Mutating a minibinder against a zinc-binding protein from the TACK group

The binder covers a mostly helical surface of a zinc-binding protein from the TACK group, where nonpolar side chains lie between an acidic stretch and a row of arginines. All structures and binding outcomes here come from computation, and none has been measured.

Target sequence: MKVKPKIGVVSCSGECCSLGTVSRVATRMVLEDLAFGETVTICLPLFLAGDSGERMFAEKFPTVAVDGCHKLCAKKAIEKYSGETAASVDVEELLDSWGEKPPASRRELNINDQAQSYRVAREIAREIEAVKEALDG

Starting binder, 88 residues: GRRRESLSPEERRNLEIVEFFLYLVFSRARRILRAIAESGEASASDLKRLREVLEIMERFDFTDDPVDQRHYRRLRARIREVLERERR

Predicted starting complex, target first:
Amino acid sequence: MKVKPKIGVVSCSGECCSLGTVSRVATRMVLEDLAFGETVTICLPLFLAGDSGERMFAEKFPTVAVDGCHKLCAKKAIEKYSGETAASVDVEELLDSWGEKPPASRRELNINDQAQSYRVAREIAREIEAVKEALDG
Amino acid sequence: GRRRESLSPEERRNLEIVEFFLYLVFSRARRILRAIAESGEASASDLKRLREVLEIMERFDFTDDPVDQRHYRRLRARIREVLERERR
């Protein structure tokens, strides 16, 4: 039996829109609570600067990319410079499937926006469990 | 927990808000536990808060989501461990 690697979780930086905020908030809930101790995230500035160790992120950790919108910037960045992602979460697609609108503000999340972000976090955690199951397989 | 598919839109929104508030309560408990582990000390107010959280966790079955259930079981076990240690 082999020791299982931690699961990488990388959100888009998404400062330009509220969907990006949801992706970051939800990912933080996963890293700090829902999958605490089982997950790790990237240092994006170090990764972009070309650090060889950080560029190995998706080779070392099966990685879930969490993107705010259909542009899939986190997924594309990881796959361009590191390796294939094990899963991809598109927050815009999730909200569409639930019939929910994104937050009105990228900076001021009301209680409904925060509950929405937690719902997204549970979906990320569910993807993490699926990735872990596939490794056991 | 109730099946989400049978809830009205208003009932679903209310459930999601309640689940988020419980998450906030549990997140605060986790921060207290980390501070106790780092300092080795637990204040009376910290212990009172942990007892309140444990009481909430033991009275209600809040979710049938397996991710939430695993999270809650781990937190509950840690709270009980700290409270038992401090009673001795």
């Amino acid at each position: 039996m082999k020791v299982k690697p931690k699961i990488g979780v990388v959100s888009c930086s998404g400062e330009c829109c509220s969907l990006g905020t949801v992706s970051r908030v939800a990912t933080r809930m996963v890293l700090e609570d829902l999958a605490f101790g089982e997950t790790v995230t990237i240092c994006l500035p170090l990764f972009l600067a070309g650090d060889s160790g950080e560029r190995m992120f998706a080779e070392k950790f099966p990685t879930v990319a969490v993107d705010g919108c259909h542009k899939l910037c986190a997924k594309k960045a990881i796959e361009k410079y590191s390796g294939e992602t094990a899963a991809s979460v598109d927050v815009e697609e999730l909200l569409d499937s639930w019939g929910e609108k994104p937050p009105a503000s990228r900076r001021e999340l009301n209680i409904n926006d925060q509950a929405q972000s937690y719902r997204v976090a549970r979906e990320i955690a569910r993807e993490i469990e699926a990735v872990k199951e596939a490794l056991d397989g | 927990g109730r099946r989400r598919e049978s809830l009205s839109p208003e009932e679903r929104r209310n459930l999601e808000i309640v689940e988020f508030f419980l998450y906030l309560v549990f997140s605060r408990a986790r921060r207290i536990l980390r501070a106790i582990a780092e300092s080795g000390e637990a204040s009376a107010s910290d212990l009172k808060r942990l007892r309140e959280v444990l009481e909430i966790m033991e009275r209600f079955d809040f979710t049938d989501d397996p991710v939430d259930q695993r999270h809650y079981r781990r937190l509950r076990a840690r709270i009980r461990e700290v409270l038992e240690r401090e009673r001795r």

At the start, binder helix 1 lays F20, F21 and Y23 across a patch formed by target M29, I111, A115 and Y118, and points arginines toward target E32 and D33. Binder helix 3 and the loop before it meet target E38, R122, R126 and E129. Mutations always refer to the binder, and each design builds on the best design so far.

Design 1. Taken alone, the D65N variant may well bind about as tightly as the starting binder. D65, in the loop before helix 3, forms a salt bridge with target R126, whereas the uncharged asparagine only grazes R122 and R126. That charge pair seems dispensable here, perhaps because water competes for it. The mutation is not kept.

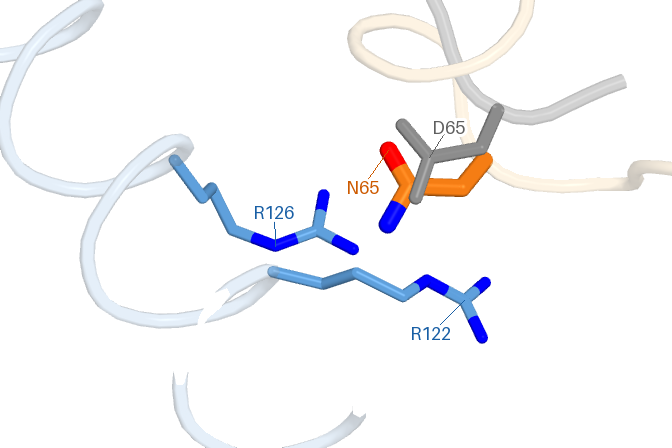
D65N beside target R122 and R126, with the old side chain in gray, the new one in orange and target residues in blue. Dashes in these pictures mark polar contacts in a single prediction; a bond that most other predictions lack is treated as absent in the text.

Design 2. With the starting binder as the baseline, I17S lowers predicted affinity. I17, on helix 1, brushes target I111, N112 and A115, while serine makes no lasting contact. Even a lightly touching nonpolar group may help shield this patch, and serine is also less favorable in a helix. I17 stays.

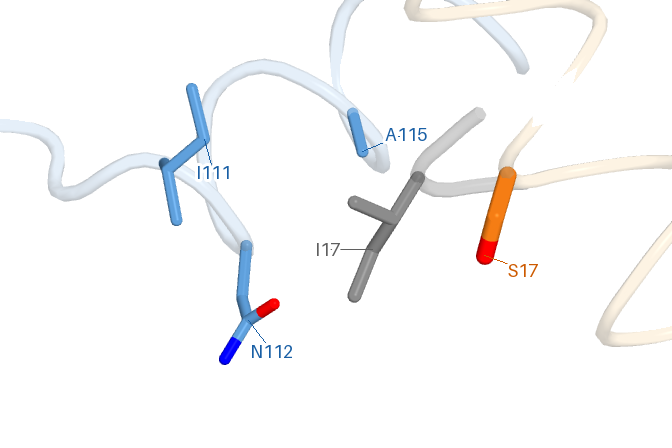
I17S with target I111, N112 and A115.

Design 3. Once S27D is made, the modelled interaction is severely undermined. S27, on helix 1, sits just within reach of target D33. The variant cannot be placed reliably on the target, so its contacts are unknown, but repulsion between neighboring carboxylates is a likely cause. S27 stays.

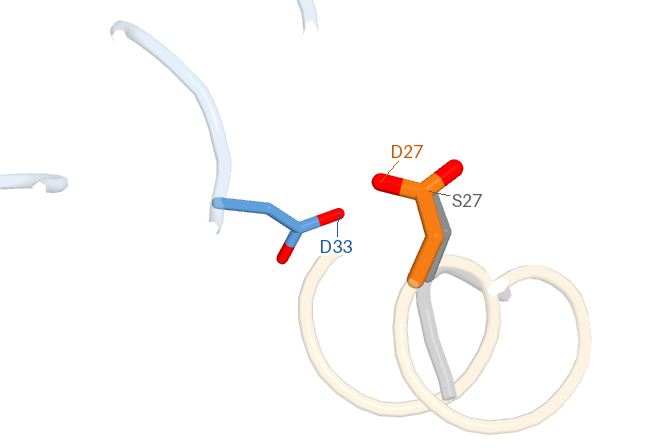
S27D next to target D33.

Design 4. Following H71Y, predicted binding is greatly enhanced. The histidine on helix 3 only skims target L34, but the longer tyrosine rests against D33, L34 and F36, plausibly filling space that was left open. Helix 1 adjusts as well: binder R30 takes over from R34 in hydrogen bonding to the target E32 backbone and lying against F36, and binder R31 gains a salt bridge with target D33. This becomes the best design so far.

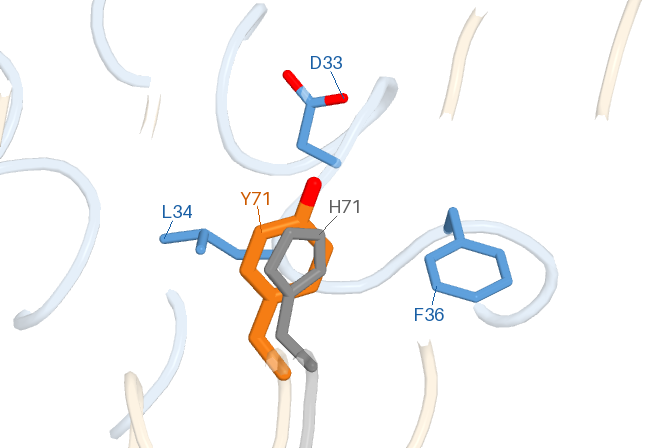
H71Y with target D33, L34 and F36.

Design 5. As far as predicted binding goes, R30K is detrimental relative to design 4. Lysine at this helix 1 position keeps the hydrogen bond to the target E32 backbone and pairs with D33, but leaves F36. Binder Y71 and R74 also lose touch with that ring. Arginine's flat guanidinium group may hold this cluster together in a way that lysine's amine cannot. R30 stays.

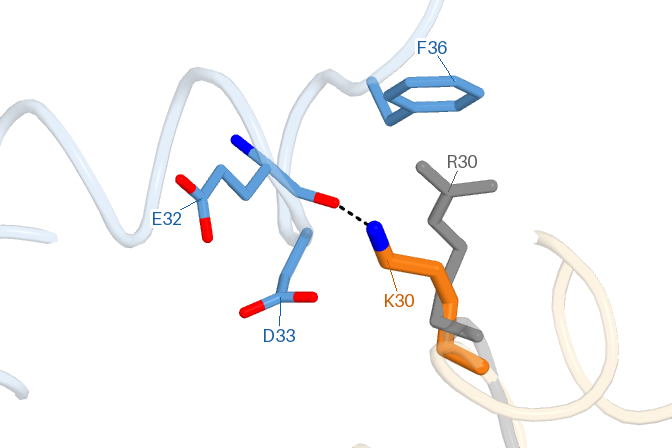
R30K with target E32, D33 and F36.

Design 6. The E16D+Y23F+S39A variant may well bind about as tightly as design 4. All three positions are on helix 1. The shorter D16 loses the salt bridge with target R119 but still lies against it. F23 gives up the hydrogen bond to target D33, keeps its packing on M29, D33 and Y118, and adds L34, while binder Y71 now hydrogen bonds to D33. Position 39 is away from the target with either residue. Losses and gains may cancel, and none of the mutations is kept.

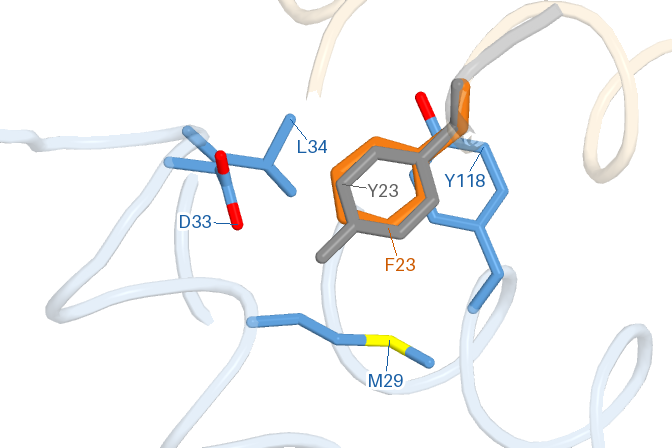
Y23F with target M29, D33, L34 and Y118.

Design 7. With design 4 as the baseline, E16D+T63S+R78G raises predicted affinity. D16 loses both its packing and its salt bridge with target R119, and remains near the like-charged E100. In the loop, S63 grazes target R122, where threonine had no regular contact. On helix 3, G78 gives up the arginine's packing on target F36. These changes are mostly losses, so the contacts do not explain the gain, and no single mutation can be credited. All three are carried forward with H71Y as the best design so far.

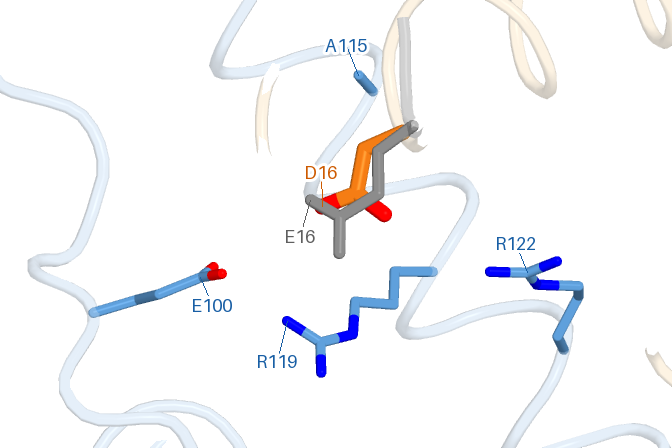
E16D with target E100, A115, R119 and R122.

Design 8. Once I17V+Y23F+I56L is made, the modelled interaction is preserved at about the level of design 7. V17 still brushes target N112 and A115, along with I111, which fits the idea that position 17 needs some nonpolar bulk. F23 again trades its hydrogen bond to target D33 for contact with L34, and binder Y71 again bonds to D33. Position 56, on helix 2, stays clear of the target. The tyrosine hydroxyl at 23 looks optional, but these mutations are not kept.

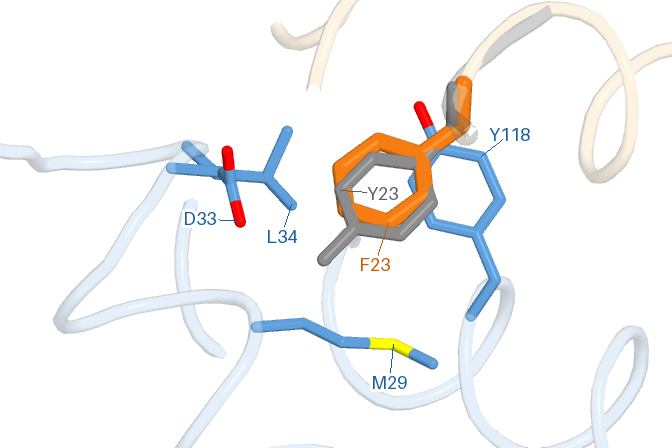
Y23F among target M29, D33, L34 and Y118.

Design 9. Following I56L alone, predicted binding is essentially unaltered from design 7. Neither isoleucine nor leucine engages the target from this helix 2 position. The hydrogen bond from binder Y71 to target D33 appears here too, so it does not require Y23F and brings no evident gain. I56 stays.

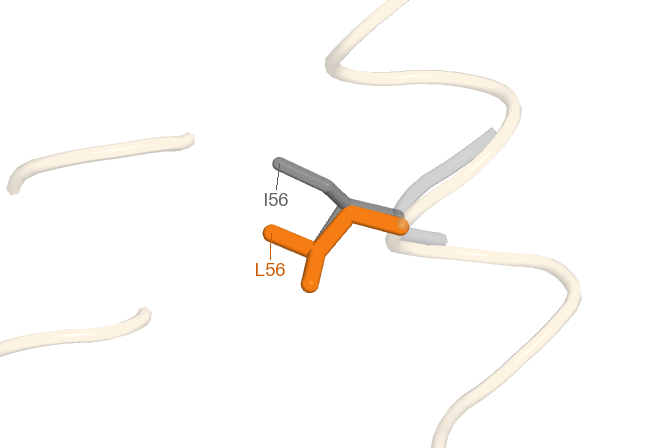
I56L, with no target residue near enough to draw.

Design 10. For predicted binding, I17L+Y23W+D65Q is strongly detrimental relative to design 7. L17 settles against target I111, and W23 keeps the tyrosine's partners, including the hydrogen bond to target D33. Q65 only grazes target R126, where aspartate had salt bridges to both R122 and R126. Binder R30 shifts from target F36 to D33, and binder R31 loses its salt bridge there. The bulky tryptophan may displace its neighbors, or the charge at 65 may matter more than it did in design 1, but the causes cannot be separated. None is kept.

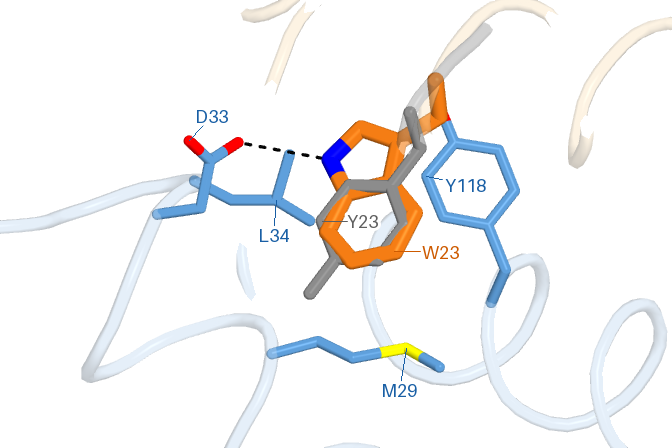
Y23W with target M29, D33, L34 and Y118.

Design 11. Taken alone, the R13K variant may well bind about as tightly as design 7. Both residues just reach target N112 from helix 1, and both are positive. Unlike position 30, this peripheral site seems to make no special use of the guanidinium group. R13 stays.

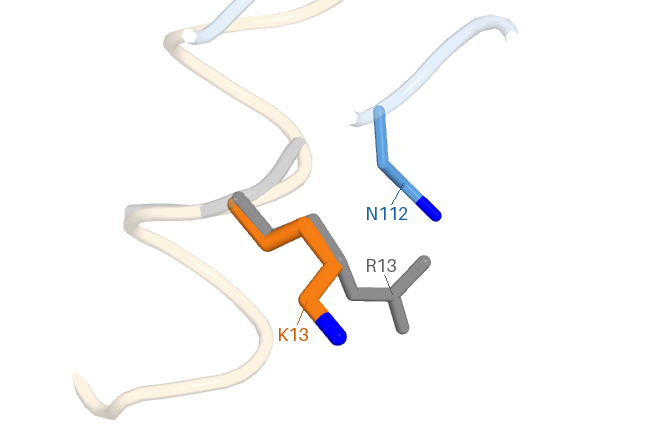
R13K near target N112.

Design 12. Against design 7, Y23D+R31F+D65E sharply lowers predicted affinity. Originally, Y23 covers target M29, D33 and Y118, R31 pairs with target D33, and D65 pairs with target R122 and R126. The variant has no dependable modelled placement, so new contacts cannot be read. Replacing a ring with an acid beside D33 while removing a nearby positive charge is a plausible cause, echoing design 3, although no mutation is isolated. None is kept.

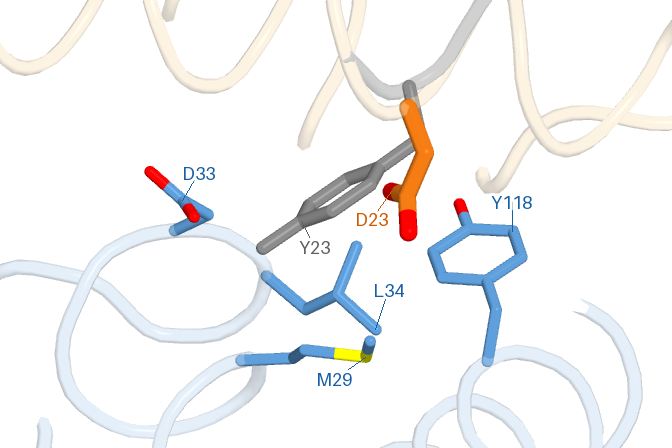
Y23D laid onto the earlier design's pose, with target M29, D33, L34 and Y118.

Design 13. Once E55D is made, the modelled interaction remains much as in design 7. This helix 2 position has no persistent contact with the target before or after, and its charge is unchanged. E55 stays.

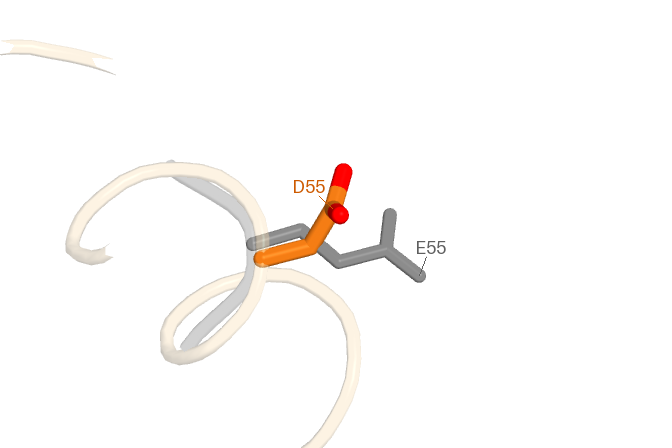
E55D, with no target residue close enough to show.

Design 14. Following Y23F+R70A+E84A, predicted binding is reduced relative to design 7. F23 behaves as before, and position 84 on helix 3 is away from the target. R70, also on helix 3, forms salt bridges with target E38 and E129, though near the like-charged K132, and alanine reaches none of them. New contacts from binder R30 to target E32 and binder D16 to target R119 evidently do not compensate. Since Y23F is tolerated in designs 6 and 8, R70A is the likeliest cause, but it is not tested alone. None is kept.

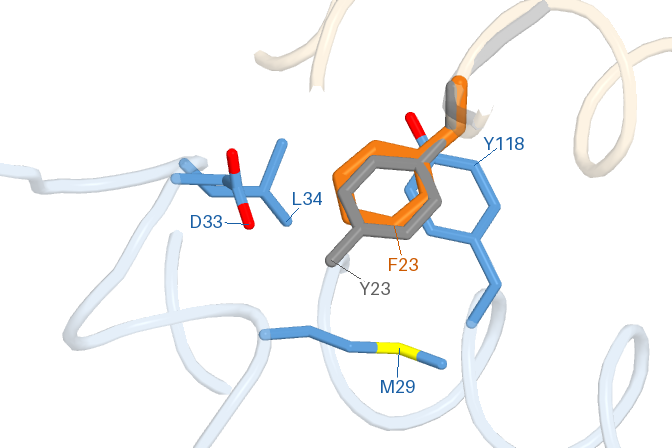
Y23F against target M29, D33, L34 and Y118.

Design 15. As far as predicted binding goes, Y71W is about neutral relative to design 7. Tryptophan keeps the packing on target D33 and L34, leaves F36, and hydrogen bonds to Y118. Binder R74 also leaves F36, binder F20 shifts from target Y118 to M29, and binder Y23 and R30 add contact with target L34 and E32, respectively. Either large ring appears to fill this site, and some F36 contact can apparently be traded for packing elsewhere. Y71 stays.

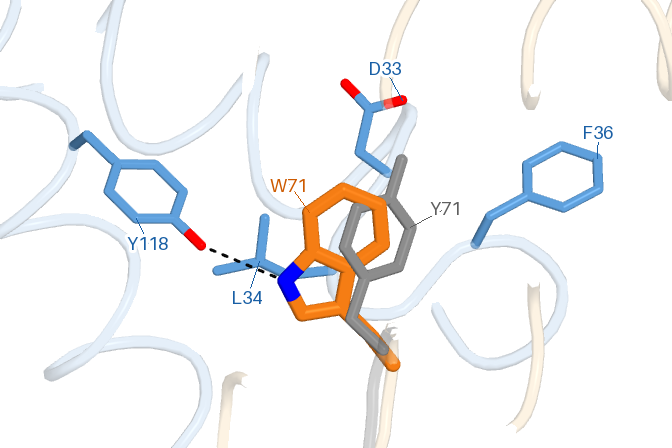
Y71W with target D33, L34, F36 and Y118.

Design 16. The R12T+F20R+F21Y variant may well bind far less tightly than design 7. Before these helix 1 mutations, R12 sits near the like-charged target R119, F20 covers target I111, Q114, A115 and Y118, and F21 leans on target I111. The variant finds no reliable position on the target. Putting a charge into the largely nonpolar site of F20 is the most plausible cause, although the other mutations may contribute. None is kept.

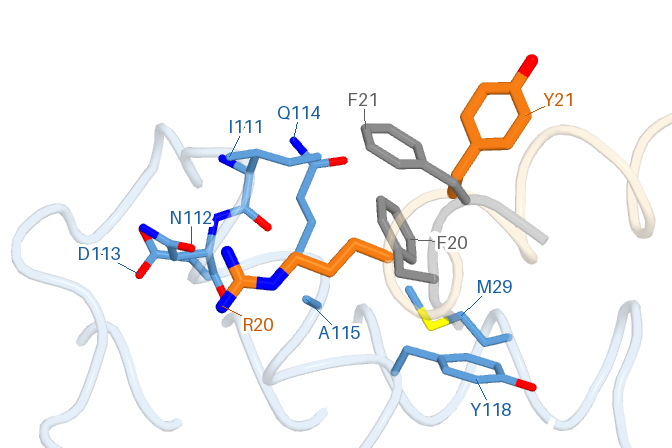
F20R+F21Y laid onto the earlier design's pose, with target residues including I111, Q114, A115 and Y118.

The best design overall is design 7, which carries E16D+T63S+H71Y+R78G. It is predicted to bind much more tightly than the starting binder, and its interface is modelled with confidence.

Final binder sequence: GRRRESLSPEERRNLDIVEFFLYLVFSRARRILRAIAESGEASASDLKRLREVLEIMERFDFSDDPVDQRYYRRLRAGIREVLERERR

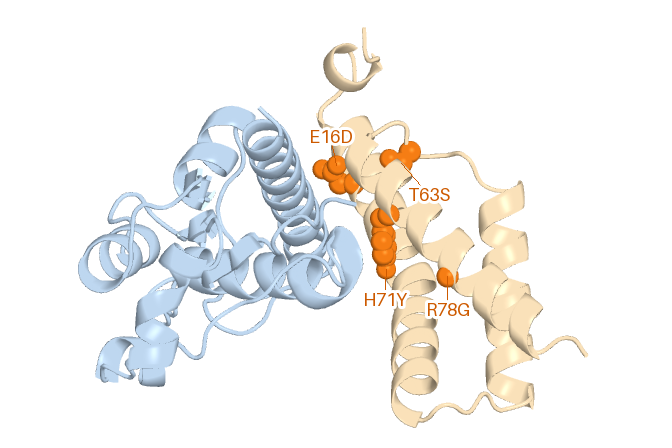
The final complex, with the target in pale blue, the binder in pale orange and the side chains that differ from the start as orange spheres.

The predictions favor a binder with an aromatic center and charge-matched edges. The clearest preference is for tyrosine or tryptophan over histidine at binder position 71, against target D33 and L34. Tyrosine or phenylalanine suits position 23, over target M29 and Y118, and isoleucine or valine suits position 17. F20 and F21 cover the patch around target I111 and appear worth keeping, though they are only mutated together.

On the target's acidic side, the predictions favor arginine over lysine at binder position 30, beside target E32 and F36. More tentatively, they favor keeping binder R70 opposite target E38 and E129, and binder R31 opposite target D33. Binder E19, D65 and D68 answer the target's arginines, although the charge at 65 is dispensable in the starting binder and the other two are untested. Conservative swaps at binder positions 13, 55 and 56 make little predicted difference. The changes to avoid are an acid at 27 and serine at 17 and, on the evidence of combined mutations only, an acid or tryptophan at 23 and a charge at 20.